Interviewer: The target is a helix-turn-helix transcriptional regulator: MSSEQSEKLKLIRESERLKTKELAELIGINYYTYHGYESGKSKMPMDAGMKLFKHPRFRKYRDWFMFDEIDPEAGQIAPALAHSGQNLTTSQHSGQKTG

The starting binder is a nanobody: EVKLVESGGGLVQPGGSLRLSCAASGFTFSKAYPGWYRQTPGKQRDLVADIYPDGDTVYGDSVKGRFTISRDNTKNTVYLQMNSLKPEDTAVYYCAAYIVGRRAETYWGQGTQVTVSS

The two are predicted to dock like this:
């Protein structure tokens, strides 16, 4: 159960191209505490989640993270980089990726 | 209108029990992430317990094994069962909720005083 949250945290961080320590610093959470969330050792409580999603860089992932919901018209999206290595296979189908 | 109304606080002896309730209205409760926080004078609010929409729970270290959070979506209510109370549990207890689709903010109740005194 807590591994789902930890995977979502990793996807958010990787989508923003950040190291674990960099993300912890940006949102003002102790590195070892944040590492515990991302490794699945601890589940992130609401107050820590609010530190993450108050930050302008991460706010767009809030509804997806907490509820598996998106609303692109309101600026709420899922992290796209979950498929970064897989996007190339979809692009190969179209054939316009000759470069 | 979002409303969170706590009840069940009071004075209790060490080793005793209390049950807090938070009645919620003005939003779809199944799309909320509620929790309990507490604050002593001069300190910031600390996590007591959160309960995710899927039922998973998070507890503060000092209350694990003694407190139990639960939710009843049919009654739009979140509960905190507090057992084996200690003087250090004395605080104002706040119901809080994050609500999907609302702009940024955690919503807070007015708080209920719990006093554990020998």
């Amino acid at each position: 159960m807590s591994s789902e949250q930890s995977e979502k945290l990793k996807l958010i961080r990787e989508s923003e191209r950040l190291k674990t320590k960099e993300l912890a610093e940006l949102i003002g959470i102790n590195y070892y505490t944040y590492h515990g969330y991302e490794s699945g050792k601890s589940k992130m409580p609401m107050d820590a989640g609010m530190k993450l999603f108050k930050h302008p860089r991460f706010r767009k992932y809030r509804d997806w993270f907490m509820f598996d919901e998106i609303d692109p018209e309101a600026g709420q999206i899922a992290p796209a980089l979950a498929h970064s290595g897989q996007n190339l296979t979809t692009s190969q189908h179209s054939g316009q990726k000759t470069g | 209108e979002v409303k969170l109304v706590e009840s069940g606080g009071g004075l209790v002896q060490p080793g005793g029990s209390l049950r807090l309730s938070c009645a919620a209205s003005g939003f779809t409760f199944s799309k909320a992430y509620p929790g309990w926080y507490r604050q002593t004078p001069g300190k910031q609010r600390d996590l007591v317990a959160d309960i995710y929409p899927d039922g998973d729970t998070v507890y503060g270290d000092s209350v694990k094994g003694r407190f139990t959070i639960s939710r009843d979506n049919t009654k739009n209510t979140v509960y905190l069962q507090m057992n084996s109370l200690k003087p250090e549990d004395t605080a104002v207890y706040y119901c809080a909720a994050y609500i999907v689709g609302r702009r940024a903010e955690t919503y807070w109740g007015q708080g209920t005083q719990v006093t554990v005194s020998s």

Designer: Every structure and binding outcome here is a computed prediction, not a measurement.

Interviewer: Would Y98D hurt the binder's grip on the target?

Designer: Yes, it is predicted to weaken binding. Y98, in the binder's CDR3 loop, rests against the target's M46, M50, R62 and M66. The mutant cannot be placed reliably, but a short, charged aspartate probably suits those greasy methionines poorly. The starting design remains the current lead.

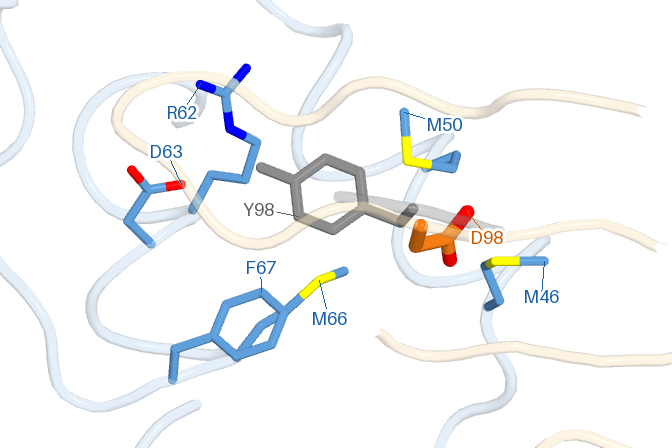
Y98D laid onto the lead's pose, with the old side chain in gray, the new one in orange and target residues, including M46, M50, R62 and M66, in blue. Dashes in these pictures mark polar contacts in a single prediction; the text goes by what most predictions agree on, which may be fewer bonds.

Interviewer: Does Y98R improve complementarity at the interface?

Designer: No, predicted binding worsens, and the new contacts are uncertain. Arginine is long enough to reach the target's methionines, but it would bring a positive charge among them and near the target's R62, which may be the cost.

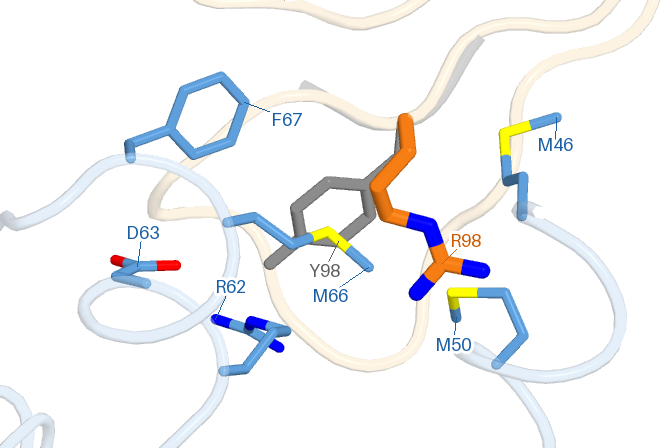
Y98R laid onto the lead's pose, beside target M46, M50, R62 and M66.

Interviewer: Up, down or flat: how does A96M affect binding?

Designer: Down, by prediction. A96, at the base of CDR3, only grazes the target's M46. Methionine may need more room than this spot offers, though without a dependable pose that is a guess.

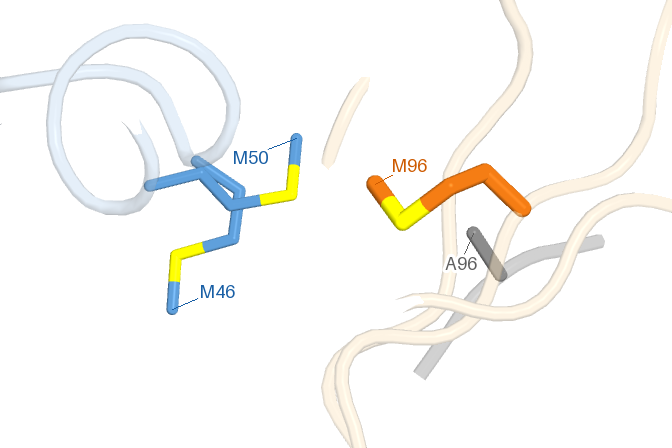
A96M with target M46 and M50.

Interviewer: Would Y52F loosen the binder's hold?

Designer: Yes, weaker binding is expected. Y52 in CDR2 lies against the target's K43 and hydrogen-bonds to its Q5 and the backbone of its M44. The mutant's placement is unclear, but phenylalanine lacks only the hydroxyl, which suggests those bonds matter.

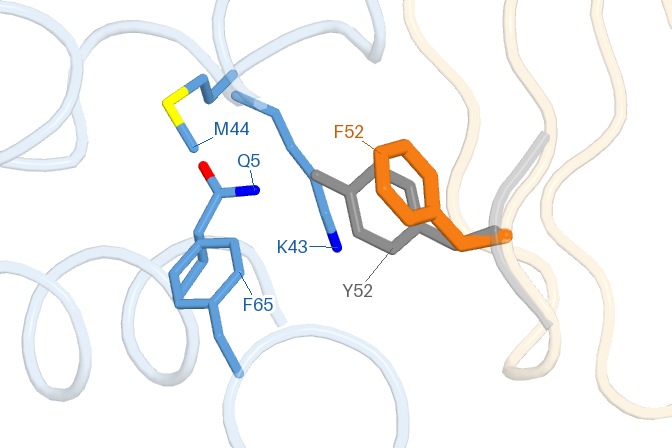
Y52F laid onto the lead's pose, beside target Q5, K43 and M44.

Interviewer: Does G101Y make for a better fit?

Designer: No, predicted binding is about the same. G101 in CDR3 just brushes the target's D63, whereas tyrosine meets its F67 and hydrogen-bonds to its E69. Meanwhile, binder Y33 loses its hydrogen bond to the backbone of target M46, and binder Y37 stops packing against that residue. The gains and losses may cancel, and the mutation is not kept.

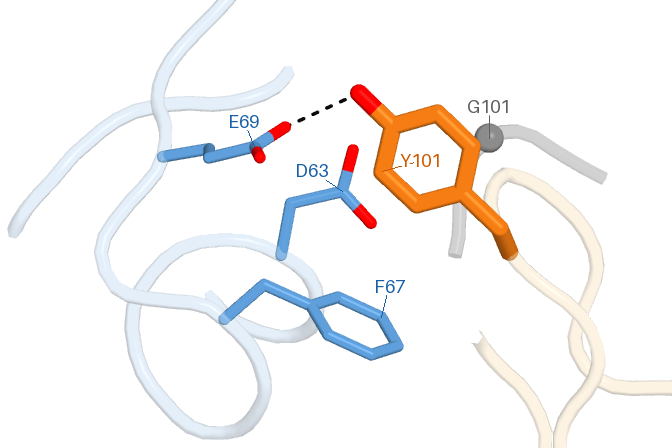
G101Y with target D63, F67 and E69.

Interviewer: Is binding up, down or flat with Y52M?

Designer: Down, in the predictions, with no clear pose. Methionine is flexible and hydrophobic, but cannot replace tyrosine's hydrogen bonds to target Q5 and M44. Like phenylalanine, it points to a need for the hydroxyl.

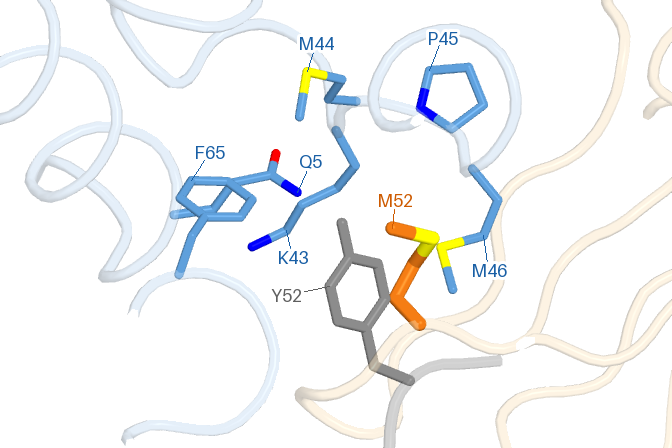
Y52M with target Q5, K43 and M44.

Interviewer: Would V58Y/R102W hurt the grip?

Designer: Yes, it is predicted to weaken. V58 in CDR2 sits against the target's K43 and P45, while R102 in CDR3 hydrogen-bonds through its backbone to the target's R62. Two bulky rings may be hard to accommodate, but the pose is unresolved and neither mutation can be blamed alone.

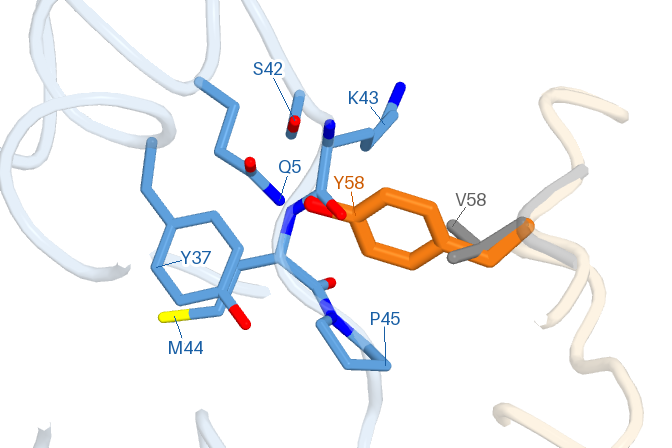
V58Y laid onto the lead's pose, beside target K43, M44 and P45.

Interviewer: Does Y98N improve complementarity?

Designer: No, computed binding worsens. Asparagine is neutral, so charge cannot explain every loss at this position. Its contacts are uncertain, but it may be too short and polar to replace tyrosine against the target's methionines.

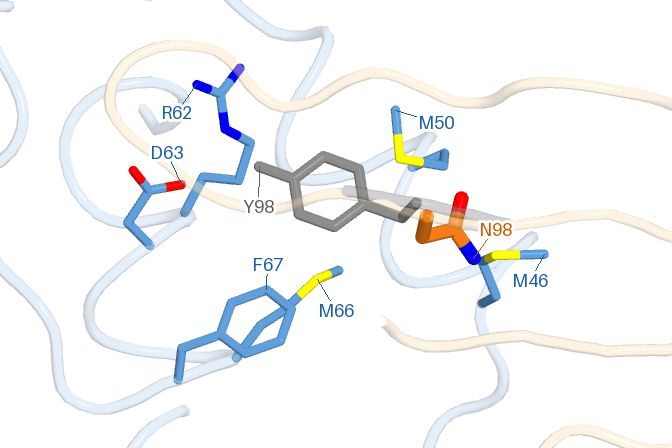
Y98N laid onto the lead's pose, beside target M46, M50, R62 and M66.

Interviewer: Up, down or flat for Y33D?

Designer: Down, as modelled. Y33 in CDR1 covers the target's M46 and M66 and hydrogen-bonds to the M46 backbone. No trustworthy pose emerges for aspartate, which would presumably give up that packing and put a charge on a nonpolar surface.

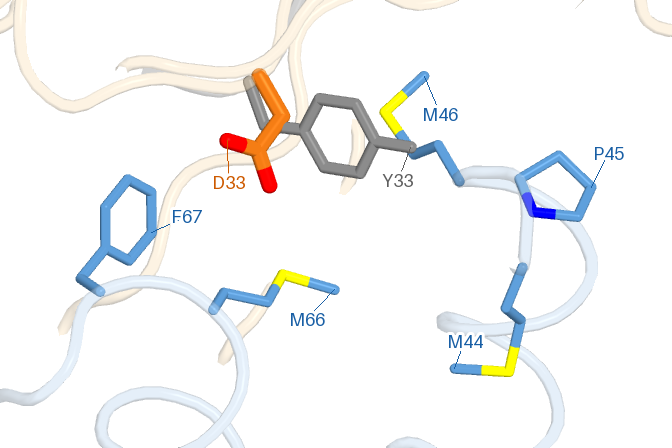
Y33D laid onto the lead's pose, beside target M46, M66 and F67.

Interviewer: Would P53L/G101Q weaken the interaction?

Designer: Yes, that is the prediction. P53 in CDR2 leans on the target's F67, and binder G101 lightly touches its D63. Replacing a proline and a glycine could alter the shape of both loops, but the mutant has no reliable placement and the two effects cannot be separated.

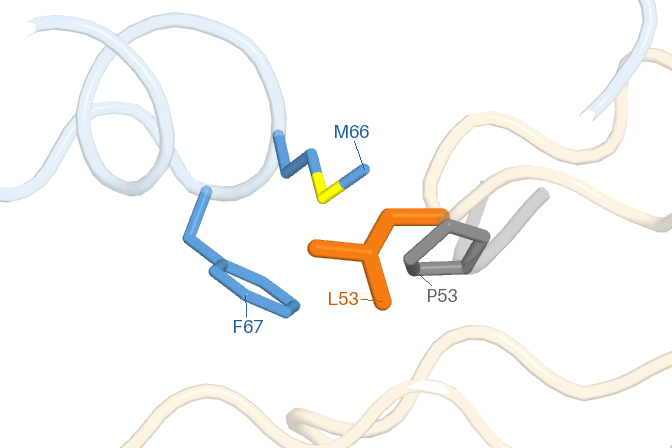
P53L with target M66 and F67.

Interviewer: Does Y98Q/E105D improve the fit?

Designer: Yes, predicted binding improves, and this becomes the current lead. Q98 keeps only the packing against target M46. Also in CDR3, E105 has no steady contact, while D105 just reaches target K54. Elsewhere, binder Y33 gains contact with target F67, binder V100 with target E69, and the binder's I99 backbone hydrogen-bonds to target R62. CDR3 may settle more favorably, though neither mutation can take sole credit.

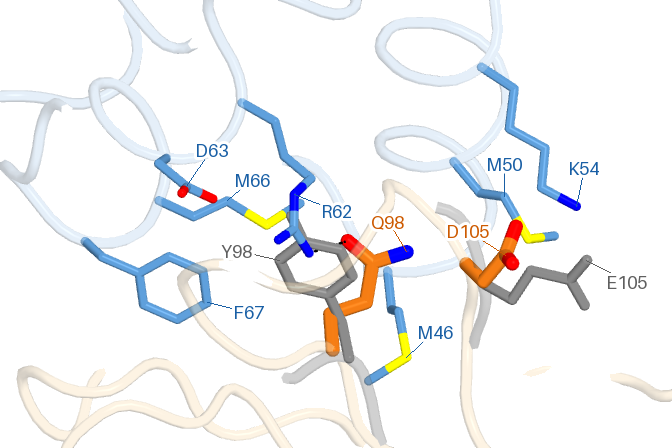
Y98Q/E105D with target M46, M50, K54, R62 and M66.

Interviewer: Does P34M send binding up, down or flat?

Designer: Up, by a large predicted margin, so it joins the current lead. Either residue at this CDR1 position hardly touches target M46. Neighboring Y33, however, moves its hydrogen bond from the backbone of target M46 to that of M66. The binder also loses K31's salt bridge to target E69 and P53's contact with target F67. These contacts do not explain so large a gain; removing proline may let the backbone relax.

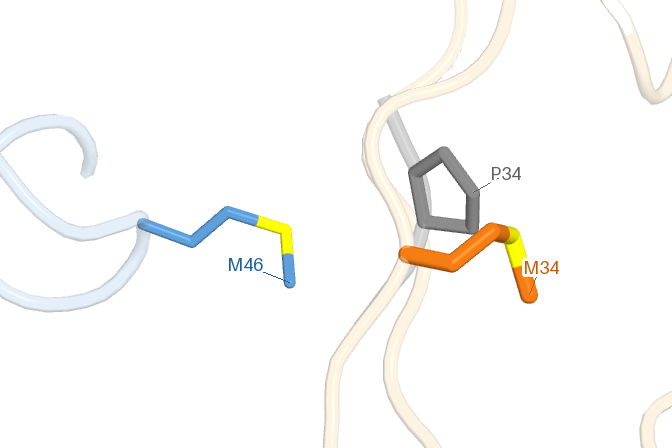
P34M with target M46.

Interviewer: Would Y33S/V100R hurt the binder's hold?

Designer: Yes, predicted binding is far weaker. In the current lead, Y33 lies against target M46, M66 and F67, and V100 in CDR3 against target D63 and F67. The mutant's pose is uncertain. Serine removes most of one hydrophobic side chain and arginine makes the other long and charged, so either could be responsible.

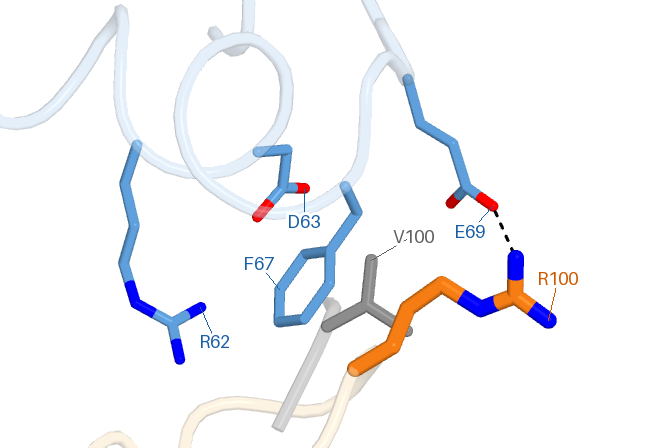
V100R with target R62, D63, F67 and E69.

Interviewer: Does V100W improve complementarity?

Designer: No, modelled binding worsens sharply. Tryptophan touches target F67 and E69 but gives up valine's contact with D63, and the binder's G101 backbone loses its hydrogen bond to that same aspartate. The large ring probably holds the loop away from the target helix.

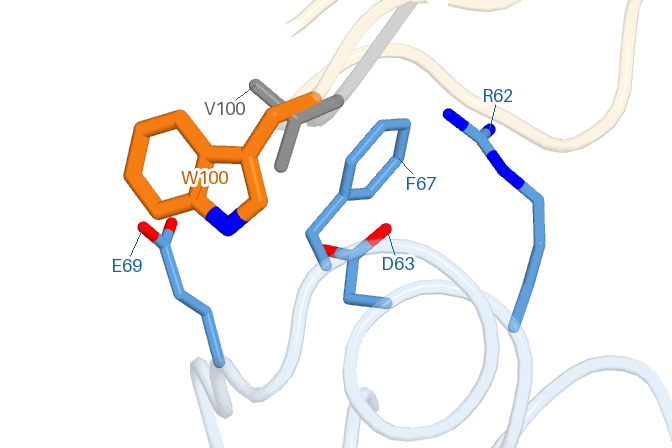
V100W with target R62, D63, F67 and E69.

Interviewer: Up, down or flat: what does R102G do?

Designer: Up, by prediction, and the current lead takes it on. By now R102 only skims target R62, as does glycine, so the contacts offer no explanation. Glycine might ease the turn of the loop, or it might help to remove a positive charge near the target's arginine.

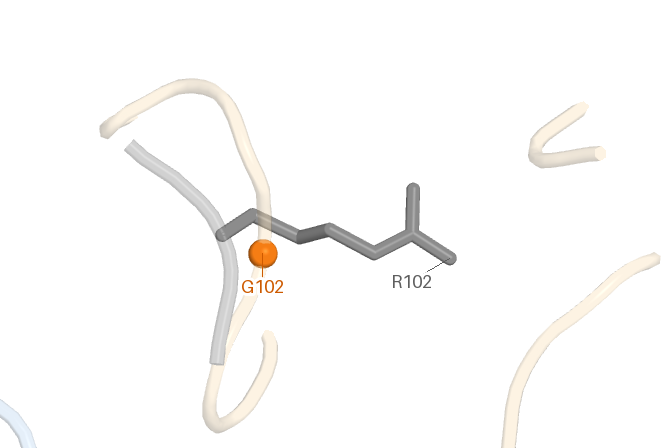
R102G, with no target residue close enough to be drawn.

Interviewer: Would Q98R/V100G loosen the grip?

Designer: Yes, a large loss is predicted. Q98 contacts target M46 and M66, whereas R98 contacts M50 and M66. Glycine reduces valine's packing against target D63, F67 and E69 to a faint touch on F67. The binder shifts, losing Y37's packing against target M46, D50's against target P45, and I99's backbone bond to target R62. Both mutations could contribute.

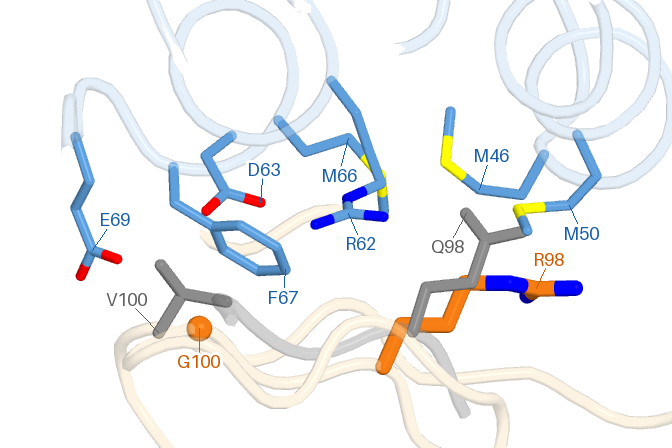
Q98R/V100G with target M46, M50, D63, M66, F67 and E69.

Interviewer: Does V58F give a better fit?

Designer: No, computed binding is much worse. Valine meets both K43 and P45 on the target, but phenylalanine keeps only P45. Binder L47 gains contact with target D47, while binder Y37 and D50 lose their packing against target M46 and P45, respectively. The ring seems to disturb a snug patch, which also fits the mutant containing V58Y.

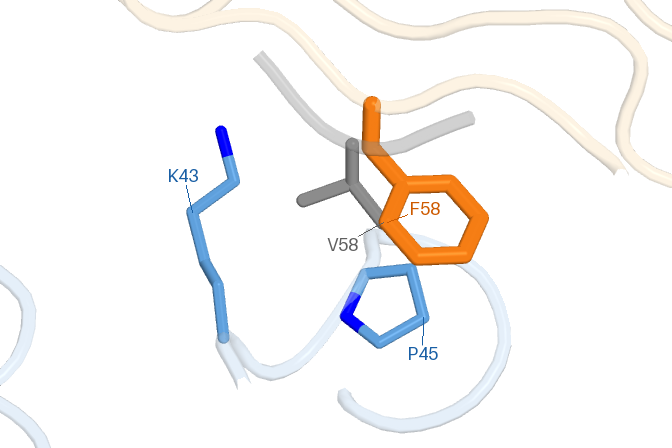
V58F with target K43 and P45.

Interviewer: Is Y33M up, down or flat?

Designer: Flat, in the predictions, so the current lead keeps tyrosine. Methionine retains target M46 and M66 and adds P45, but loses F67 and the hydrogen bond to the M66 backbone. Binder A96 gains contact with target M46, while binder Q98 loses target M66. Hydrophobic bulk appears to matter more here than the hydroxyl.

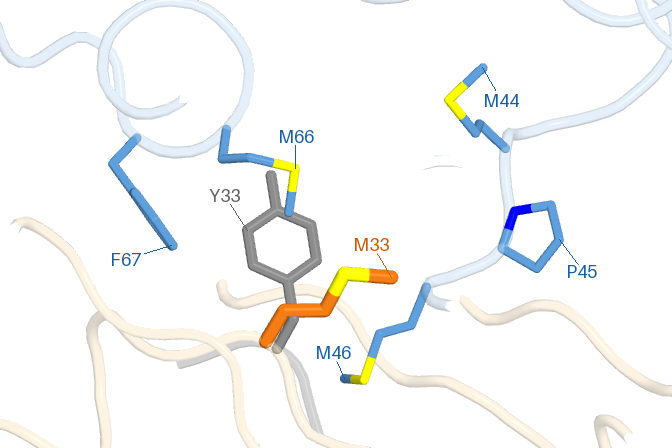
Y33M with target P45, M46, M66 and F67.

Interviewer: Which design ranks best overall?

Designer: The one carrying P34M/Y98Q/R102G/E105D, which has a confidently modelled interface and is predicted to bind far better than the start: EVKLVESGGGLVQPGGSLRLSCAASGFTFSKAYMGWYRQTPGKQRDLVADIYPDGDTVYGDSVKGRFTISRDNTKNTVYLQMNSLKPEDTAVYYCAAQIVGGRADTYWGQGTQVTVSS

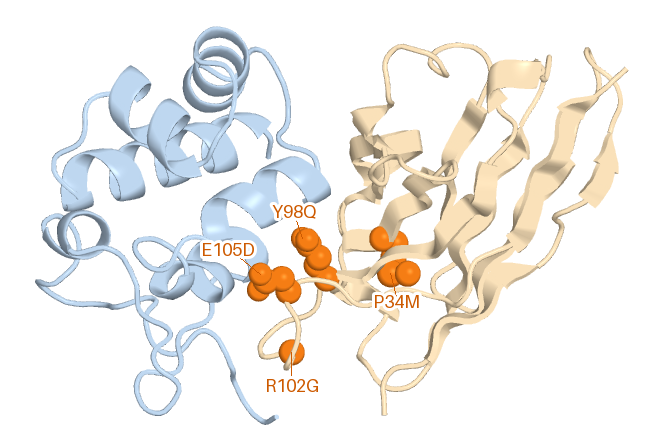
The whole final complex, with the target in pale blue, the binder in pale orange and the side chains that differ from the start as orange spheres.

Interviewer: What does this target want from a binder?

Designer: The predictions favor hydrophobic cover over the target's M46 and M66. Tyrosine or methionine at binder position 33 supplies it, while aspartate does poorly. Nearby at 98, they favor glutamine, at least together with D105, and disfavor aspartate, asparagine and arginine.

Along the target's K43 to D47 stretch, they favor Y52 with its hydroxyl and a compact valine at 58. The binder's Y37 and D50 add hydrogen bonds to the target backbone, its L47 rests on target P45, and its D56 forms a salt bridge with target K43, although no mutant tests these four.

In CDR3, they favor valine at 100 against target D63, F67 and E69, with the loop's backbone close enough to bond to target R62 and D63. They also favor methionine over proline at 34 and glycine over arginine at 102, so residues that scarcely touch the target deserve attention too. Extra bulk at 58, 96 or 100 is best avoided, since a larger side chain at each is predicted to weaken binding.